# Tuning a nanobody against a HigA2-like helix-turn-helix domain

The surface this nanobody covers is a patch of helices and loops where hydrophobic side chains lie beside exposed backbone and several charged residues. It belongs to a HigA2-like helix-turn-helix domain-containing protein from a Thiotrichaceae bacterium.

Target sequence: MTTHQTKSSGNVFADLGIEDSANFKIRAELMMAIDQWVHSSRLKQKDAAEILGIKQSRVSDLVNGKIDKFTVDFLINLLALTEQKVELKIKAA

Starting nanobody: EVQLVESGGGLVQTGDSLRLSCAASGSTISGYQMAWFRQAPGKQRELVARVLSSGNTNYADFAKVRFTISRDTAKQTVYLQMSSLRPEDTAVYYCAVIGDEYFYWGQGTQVTVSS

Computed backbone of the complex, before any changes:
Amino acid sequence: MTTHQTKSSGNVFADLGIEDSANFKIRAELMMAIDQWVHSSRLKQKDAAEILGIKQSRVSDLVNGKIDKFTVDFLINLLALTEQKVELKIKAA
Amino acid sequence: EVQLVESGGGLVQTGDSLRLSCAASGSTISGYQMAWFRQAPGKQRELVARVLSSGNTNYADFAKVRFTISRDTAKQTVYLQMSSLRPEDTAVYYCAVIGDEYFYWGQGTQVTVSS
Repeated sequence: MTTHQTKSSGNVFADLGIEDSANFKIRAELMMAIDQWVHSSRLKQKDAAEILGIKQSRVSDLVNGKIDKFTVDFLINLLALTEQKVELKIKAA
Repeated sequence: EVQLVESGGGLVQTGDSLRLSCAASGSTISGYQMAWFRQAPGKQRELVARVLSSGNTNYADFAKVRFTISRDTAKQTVYLQMSSLRPEDTAVYYCAVIGDEYFYWGQGTQVTVSS
């Protein structure tokens, strides 16, 4: 594991909570749902791009798991175009 | 950049028709997918109809027969013609432009259908 010693005080936990745990995992799950929709619909990336209203390169980023290029808000909105709904389950720690 | 303003909502009776308008300003909407969504109280926002960048249209099942989406690019406006309205169509209707990184939303227009 390569580490760069970053001195990001209190913000490290906020960033970790958003990017490395819940936020990151939520984005991954939303992206997998859209990817599964592309696969199950037997769509080429060009066709998926037309249906989603985004560039084909963005569809490629999505199916290749480029999580850092997407936000939760954008992904939830894209799911609505695939006729899917998001259900949230929150567990006590 | 793009700002969207919906209009045309109101209180109507079952069986009535309404035409919603969505005026865009700040940037051209030519070449972008545009859509109408609606949100009824206590429900998630749902797609109603969309016009793709190709000009092709697509509708949710509940809207296929009764609603028509159209675009006037010269006026930078998207319309939703709603016919045979039912109480179940009561919702806030939102216009959206689908960008590569963001959806751009209007503030919504209320449609209320009384029985």

Residues are numbered sequentially along each chain, not by an antibody scheme. All structures and binding changes here are computational predictions, not experimental observations.

In the starting model, the binder's Gln33 (CDR1) and Arg50 (CDR2) hydrogen-bond to the target's backbone, as does Gln44 in the framework, while Ser54 (CDR2) bonds to target Glu50. From CDR3, Ile98 rests on target Gly53, Asp100 meets target Lys55 and Arg58, and Phe103 lies against a helix. Each design makes one replacement in the best design so far and is compared with it.

## F103N

F103N, in CDR3, brings a large predicted loss. The original phenylalanine nestles against target Phe74, Asn77, Leu78 and Leu81, whereas the asparagine variant cannot be placed reliably on the target. A small polar amide is probably a poor substitute for a broad ring on this mostly hydrophobic surface.

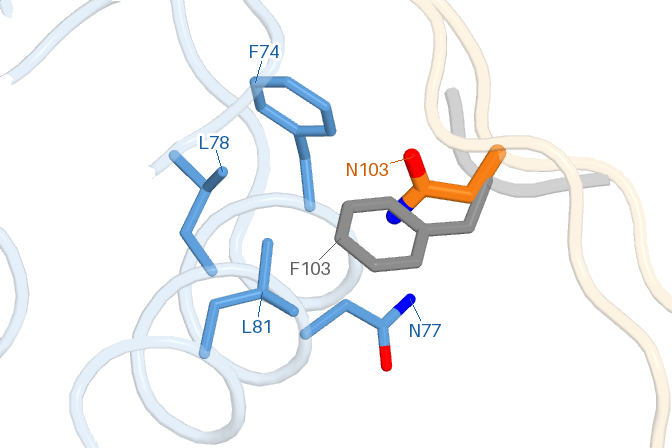
F103N overlaid on the earlier pose, with the old side chain in gray, the new one in orange, and target Phe74, Asn77, Leu78 and Leu81 in blue. Throughout, dashed lines are the polar contacts of just the one model drawn; the discussion ignores those that don't recur across predictions.

## E101L

The E101L design is predicted to bind worse. Glutamate and leucine at this CDR3 position both merely graze target Arg58 and Phe74, and elsewhere binder Gln44 gains packing against target Lys85. Removing a negative charge near an arginine may cost some attraction, but the direct contacts do not explain the result.

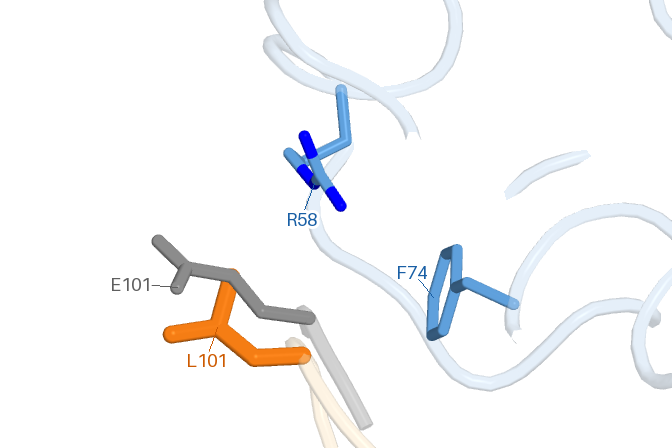
E101L beside target Arg58 and Phe74.

## Y102M

Y102M leaves predicted binding essentially unchanged, so the starting design stays. The CDR3 tyrosine only brushes target Phe74, and methionine does the same. The aromatic ring appears to contribute little that a flexible hydrophobic chain cannot.

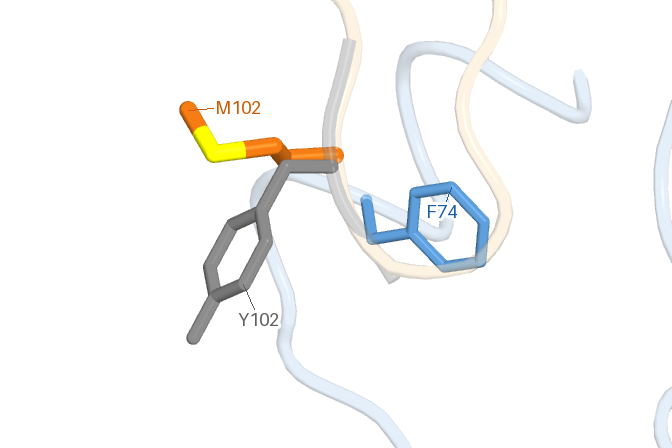
Y102M next to target Phe74.

## S54W

With S54W in CDR2, the design is far inferior by the score. Serine's hydrogen bond to target Glu50 gives way to a complex with no dependable arrangement. Tryptophan lacks the hydroxyl and adds a large double ring, which may be hard to accommodate so close to the target helix.

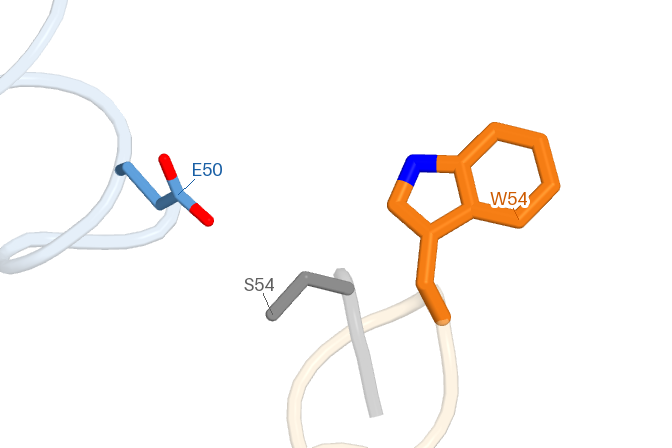
S54W shown with target Glu50.

## D100G

D100G gives a predicted loss. The CDR3 aspartate forms a salt bridge with target Lys55, packs against it and hydrogen-bonds to its backbone, while its own backbone bonds to target Arg58. Glycine trades all this for a backbone-to-backbone hydrogen bond with target Gly53.

Other contacts shift too. Binder Leu47 and Ile98 gain packing on target Glu83 and Leu81, respectively, and the backbone of binder Ser54 bonds to target Glu50. Binder Gln33 stops packing on target Gly53, as does binder Arg50 on target Leu81. The rearrangement apparently cannot make up for the missing aspartate.

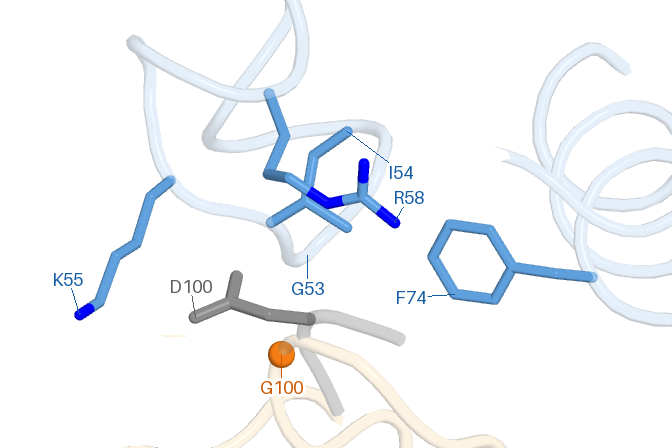
D100G among target Gly53, Ile54, Lys55, Arg58 and Phe74.

## S54H

The replacement S54H is predicted to make binding much worse. Histidine can form hydrogen bonds, yet no trustworthy binding geometry emerges when it displaces the serine that bonds to target Glu50. Taken with tryptophan, this suggests that a ring is too bulky here or cannot reproduce the short reach of a hydroxyl.

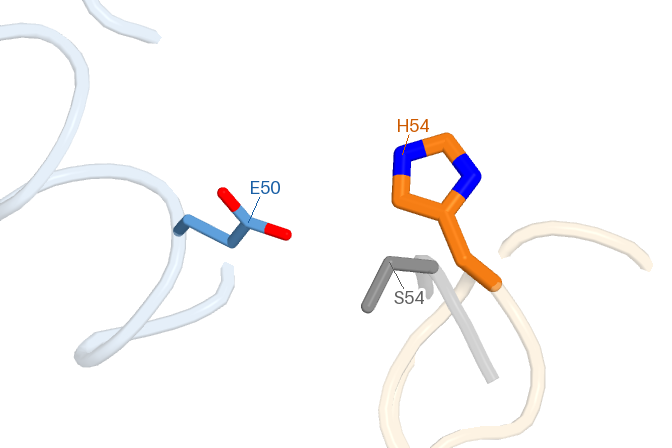
S54H alongside target Glu50.

## I98F

I98F produces a large predicted loss. Isoleucine in CDR3 sits against target Gly53, and with phenylalanine the binder's placement becomes uncertain. Because glycine has no side chain, a partner can approach its backbone closely, and the longer, rigid ring may not fit that space.

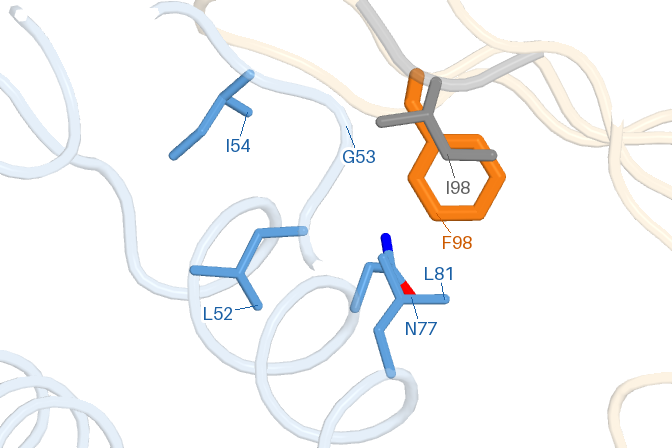
I98F with target Leu52, Gly53, Ile54, Asn77 and Leu81.

## D100M

The design carrying D100M is far inferior by the score. Aspartate's links to target Lys55 and Arg58 have no clear successor, since the variant lacks a reliable docked structure. Methionine offers bulk where glycine offers none, but both fall short, which points to aspartate's charge and hydrogen bonding as the useful features.

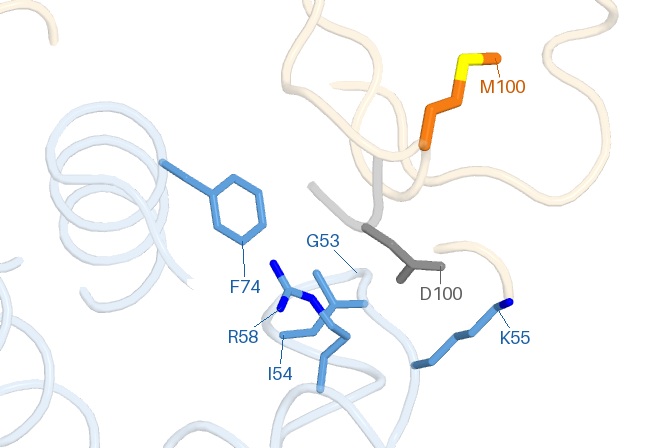
D100M superimposed on the earlier pose, near target Gly53, Ile54, Lys55, Arg58 and Phe74.

## Y32R

Y32R, in CDR1, yields a predicted gain and is carried forward in the best design so far. Neither tyrosine nor arginine keeps a persistent contact with the target, so the contacts offer no explanation. An indirect effect on loop shape or on the neighbouring binder Gln33 is possible.

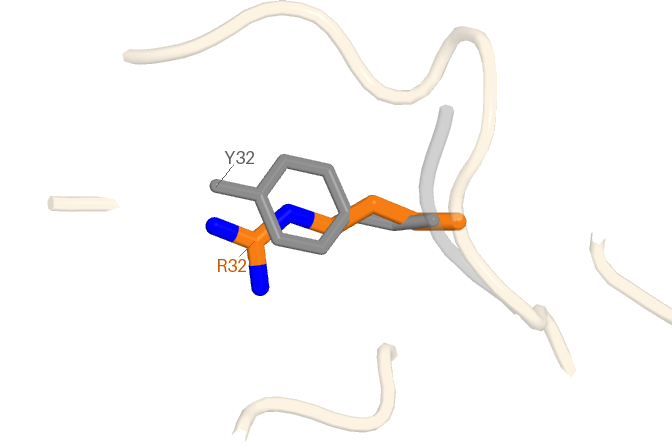
Y32R on the binder, with no target residue near enough to draw.

## R50T

Adding R50T to the Y32R design causes a large predicted loss. The CDR2 arginine hydrogen-bonds to the backbone of target Ile51 and Leu81, tying together separate helical stretches. Threonine makes only glancing contact with Leu81 and is probably too short to span them. A new bond from binder Gln33 to the backbone of target Gly53 does not appear to compensate.

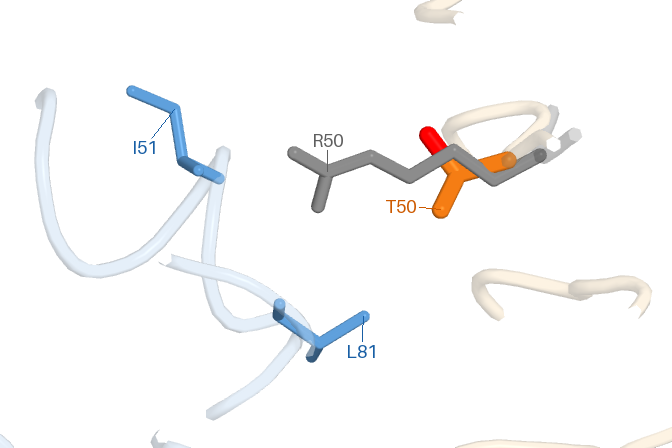
R50T with target Ile51 and Leu81.

## Y102G

Y102G is about level by the score and is not kept. Glycine, like tyrosine, sits at the fringe of target Phe74. Elsewhere, binder Leu47 gains packing on target Leu81, and binder Glu101 forms a salt bridge with target Arg58. Extra contacts in a model do not necessarily add up to a predicted gain.

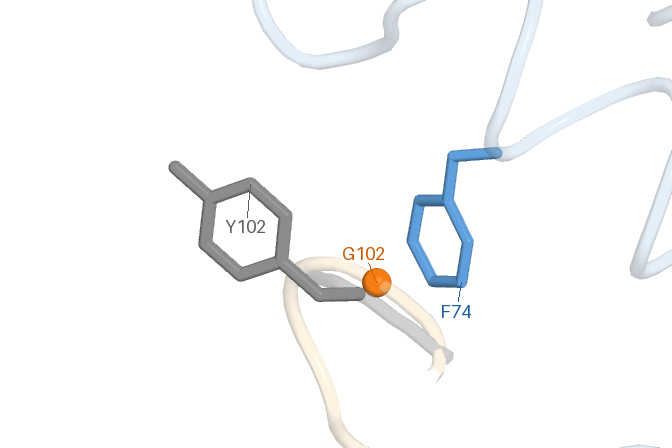
Y102G near target Phe74.

## F103I

With F103I, the nanobody is predicted to bind much worse. The ring that covers target Phe74, Asn77, Leu78 and Leu81 is gone, and the model finds no convincing way to seat the binder. Since isoleucine fares poorly as well as asparagine, hydrophobicity alone seems insufficient. The patch likely favors phenylalanine's reach and flat face.

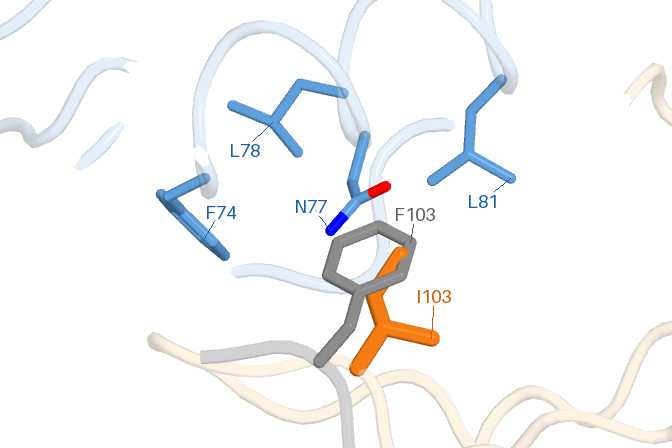
F103I facing target Phe74, Asn77, Leu78 and Leu81.

## D100G on the Y32R design

D100G, now made with Arg32 in the binder, gives a large predicted loss. Aspartate here packs against both target Lys55 and Arg58, in addition to its salt bridge and hydrogen bonds. Glycine only skims target Ile54, Arg58 and Phe74, although binder Leu52 picks up packing on target Glu50. The earlier glycine variant's backbone bond to target Gly53 is absent, which may contribute to the steeper drop.

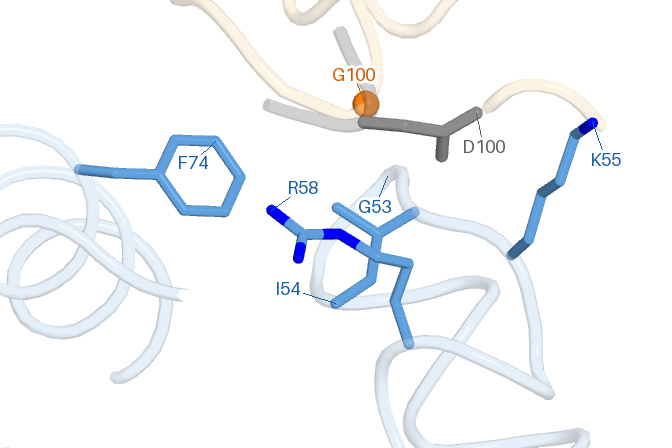
D100G in the Y32R design, with target Gly53, Ile54, Lys55, Arg58 and Phe74.

## Y102Q

Y102Q is superior by the score, making Y32R+Y102Q the best design so far. Glutamine has the same marginal contact with target Phe74 as tyrosine, methionine and glycine, so the contacts do not reveal why it alone helps. A polar amide may simply suit this edge of the interface.

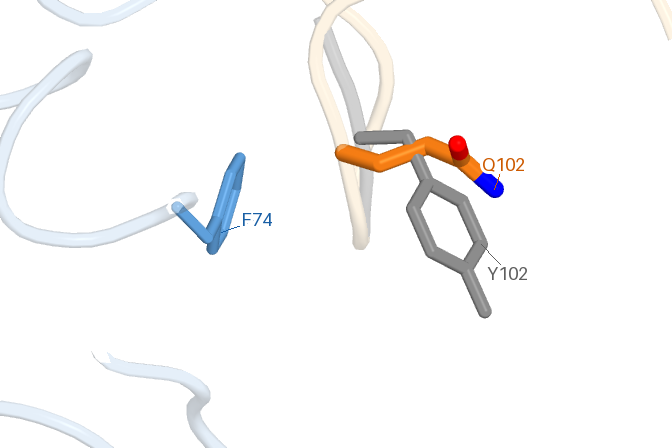
Y102Q beside target Phe74.

## R50M

R50M, introduced into Y32R+Y102Q, leads to a large predicted loss. Arginine bonds to the backbone of target Ile51 and Leu81 and also packs against Leu81, while methionine scarcely reaches either. Binder Gln33 again gains a bond to the backbone of target Gly53. Methionine is longer than threonine but cannot donate side-chain hydrogen bonds, suggesting that the position needs arginine's polar tip as well as its length.

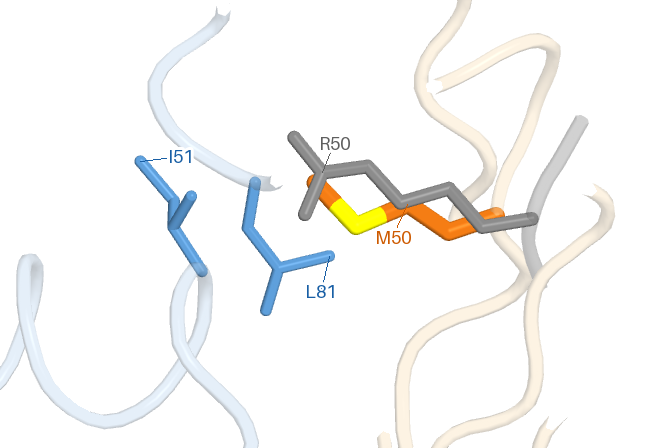
R50M near target Ile51 and Leu81.

## R50I

The R50I design is predicted to bind much worse. In place of arginine's backbone bonds to target Ile51 and Leu81 and its packing on Leu81, there is no well-defined complex to inspect. Short, branched and nonpolar, isoleucine fits the inference that this site calls for a long hydrogen-bond donor, even though both target residues are hydrophobic.

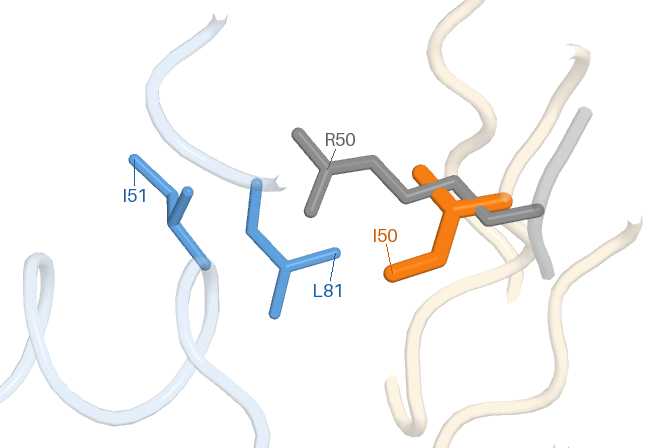
R50I shown with target Ile51 and Leu81.

## L52Y

L52Y, in CDR2, delivers a predicted gain and is kept. Leucine makes only faint contact with target Glu50 and Ile51, whereas tyrosine settles against Ile51. Its longer aromatic side chain plausibly closes a gap over that hydrophobic residue.

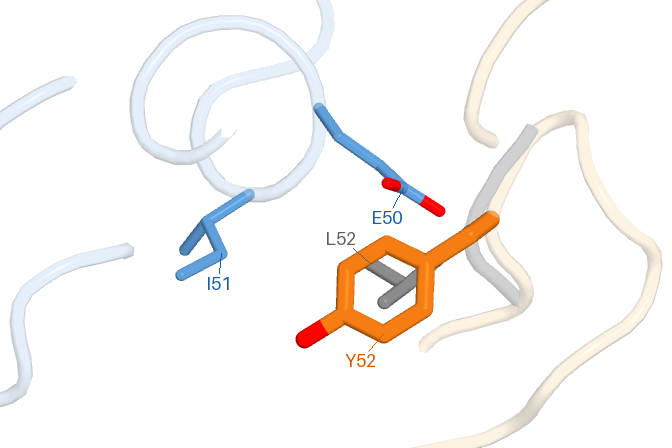
L52Y next to target Glu50 and Ile51.

## Y32R+L52Y+Y102Q

The best design overall is Y32R+L52Y+Y102Q, which is predicted to bind far better than the starting nanobody and has a confidently modelled interface.

Final sequence: EVQLVESGGGLVQTGDSLRLSCAASGSTISGRQMAWFRQAPGKQRELVARVYSSGNTNYADFAKVRFTISRDTAKQTVYLQMSSLRPEDTAVYYCAVIGDEQFYWGQGTQVTVSS

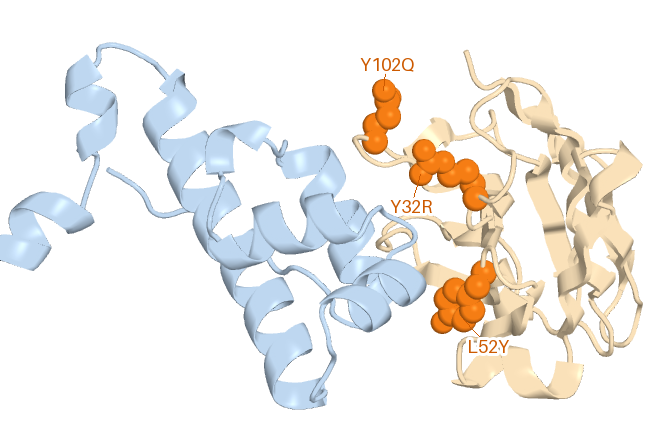
The whole final complex, with the target in pale blue, the binder in pale orange, and the Y32R, L52Y and Y102Q side chains as orange spheres.

## What this target wants from a binder

The predictions favor an interface built on binder Phe103, Asp100 and Arg50. Position 103 wants a flat aromatic side chain over target Phe74, Asn77, Leu78 and Leu81. Position 100 wants an acidic one beside target Lys55 and Arg58, and position 50 a long donor that reaches the backbone of target Ile51 and Leu81.

Around them, the models favor binder Ile98 against target Gly53 and binder Tyr52 against target Ile51. Binder Gln33 bonds to the backbone of target Glu50 and Ile51, and binder Gln44 to that of target Val86, though neither glutamine is tested by replacement. Serine is preferred over the rings tried at binder position 54, although its bond to target Glu50 is not among the final contacts. Binder Arg32 and Gln102 bring predicted gains with no clear explanation in the contacts.

The predictions argue against removing the binder's charges at 50, 100 or, less strongly, 101, against trading the ring at 103 for a smaller side chain, and against putting bulky rings at 54 or 98.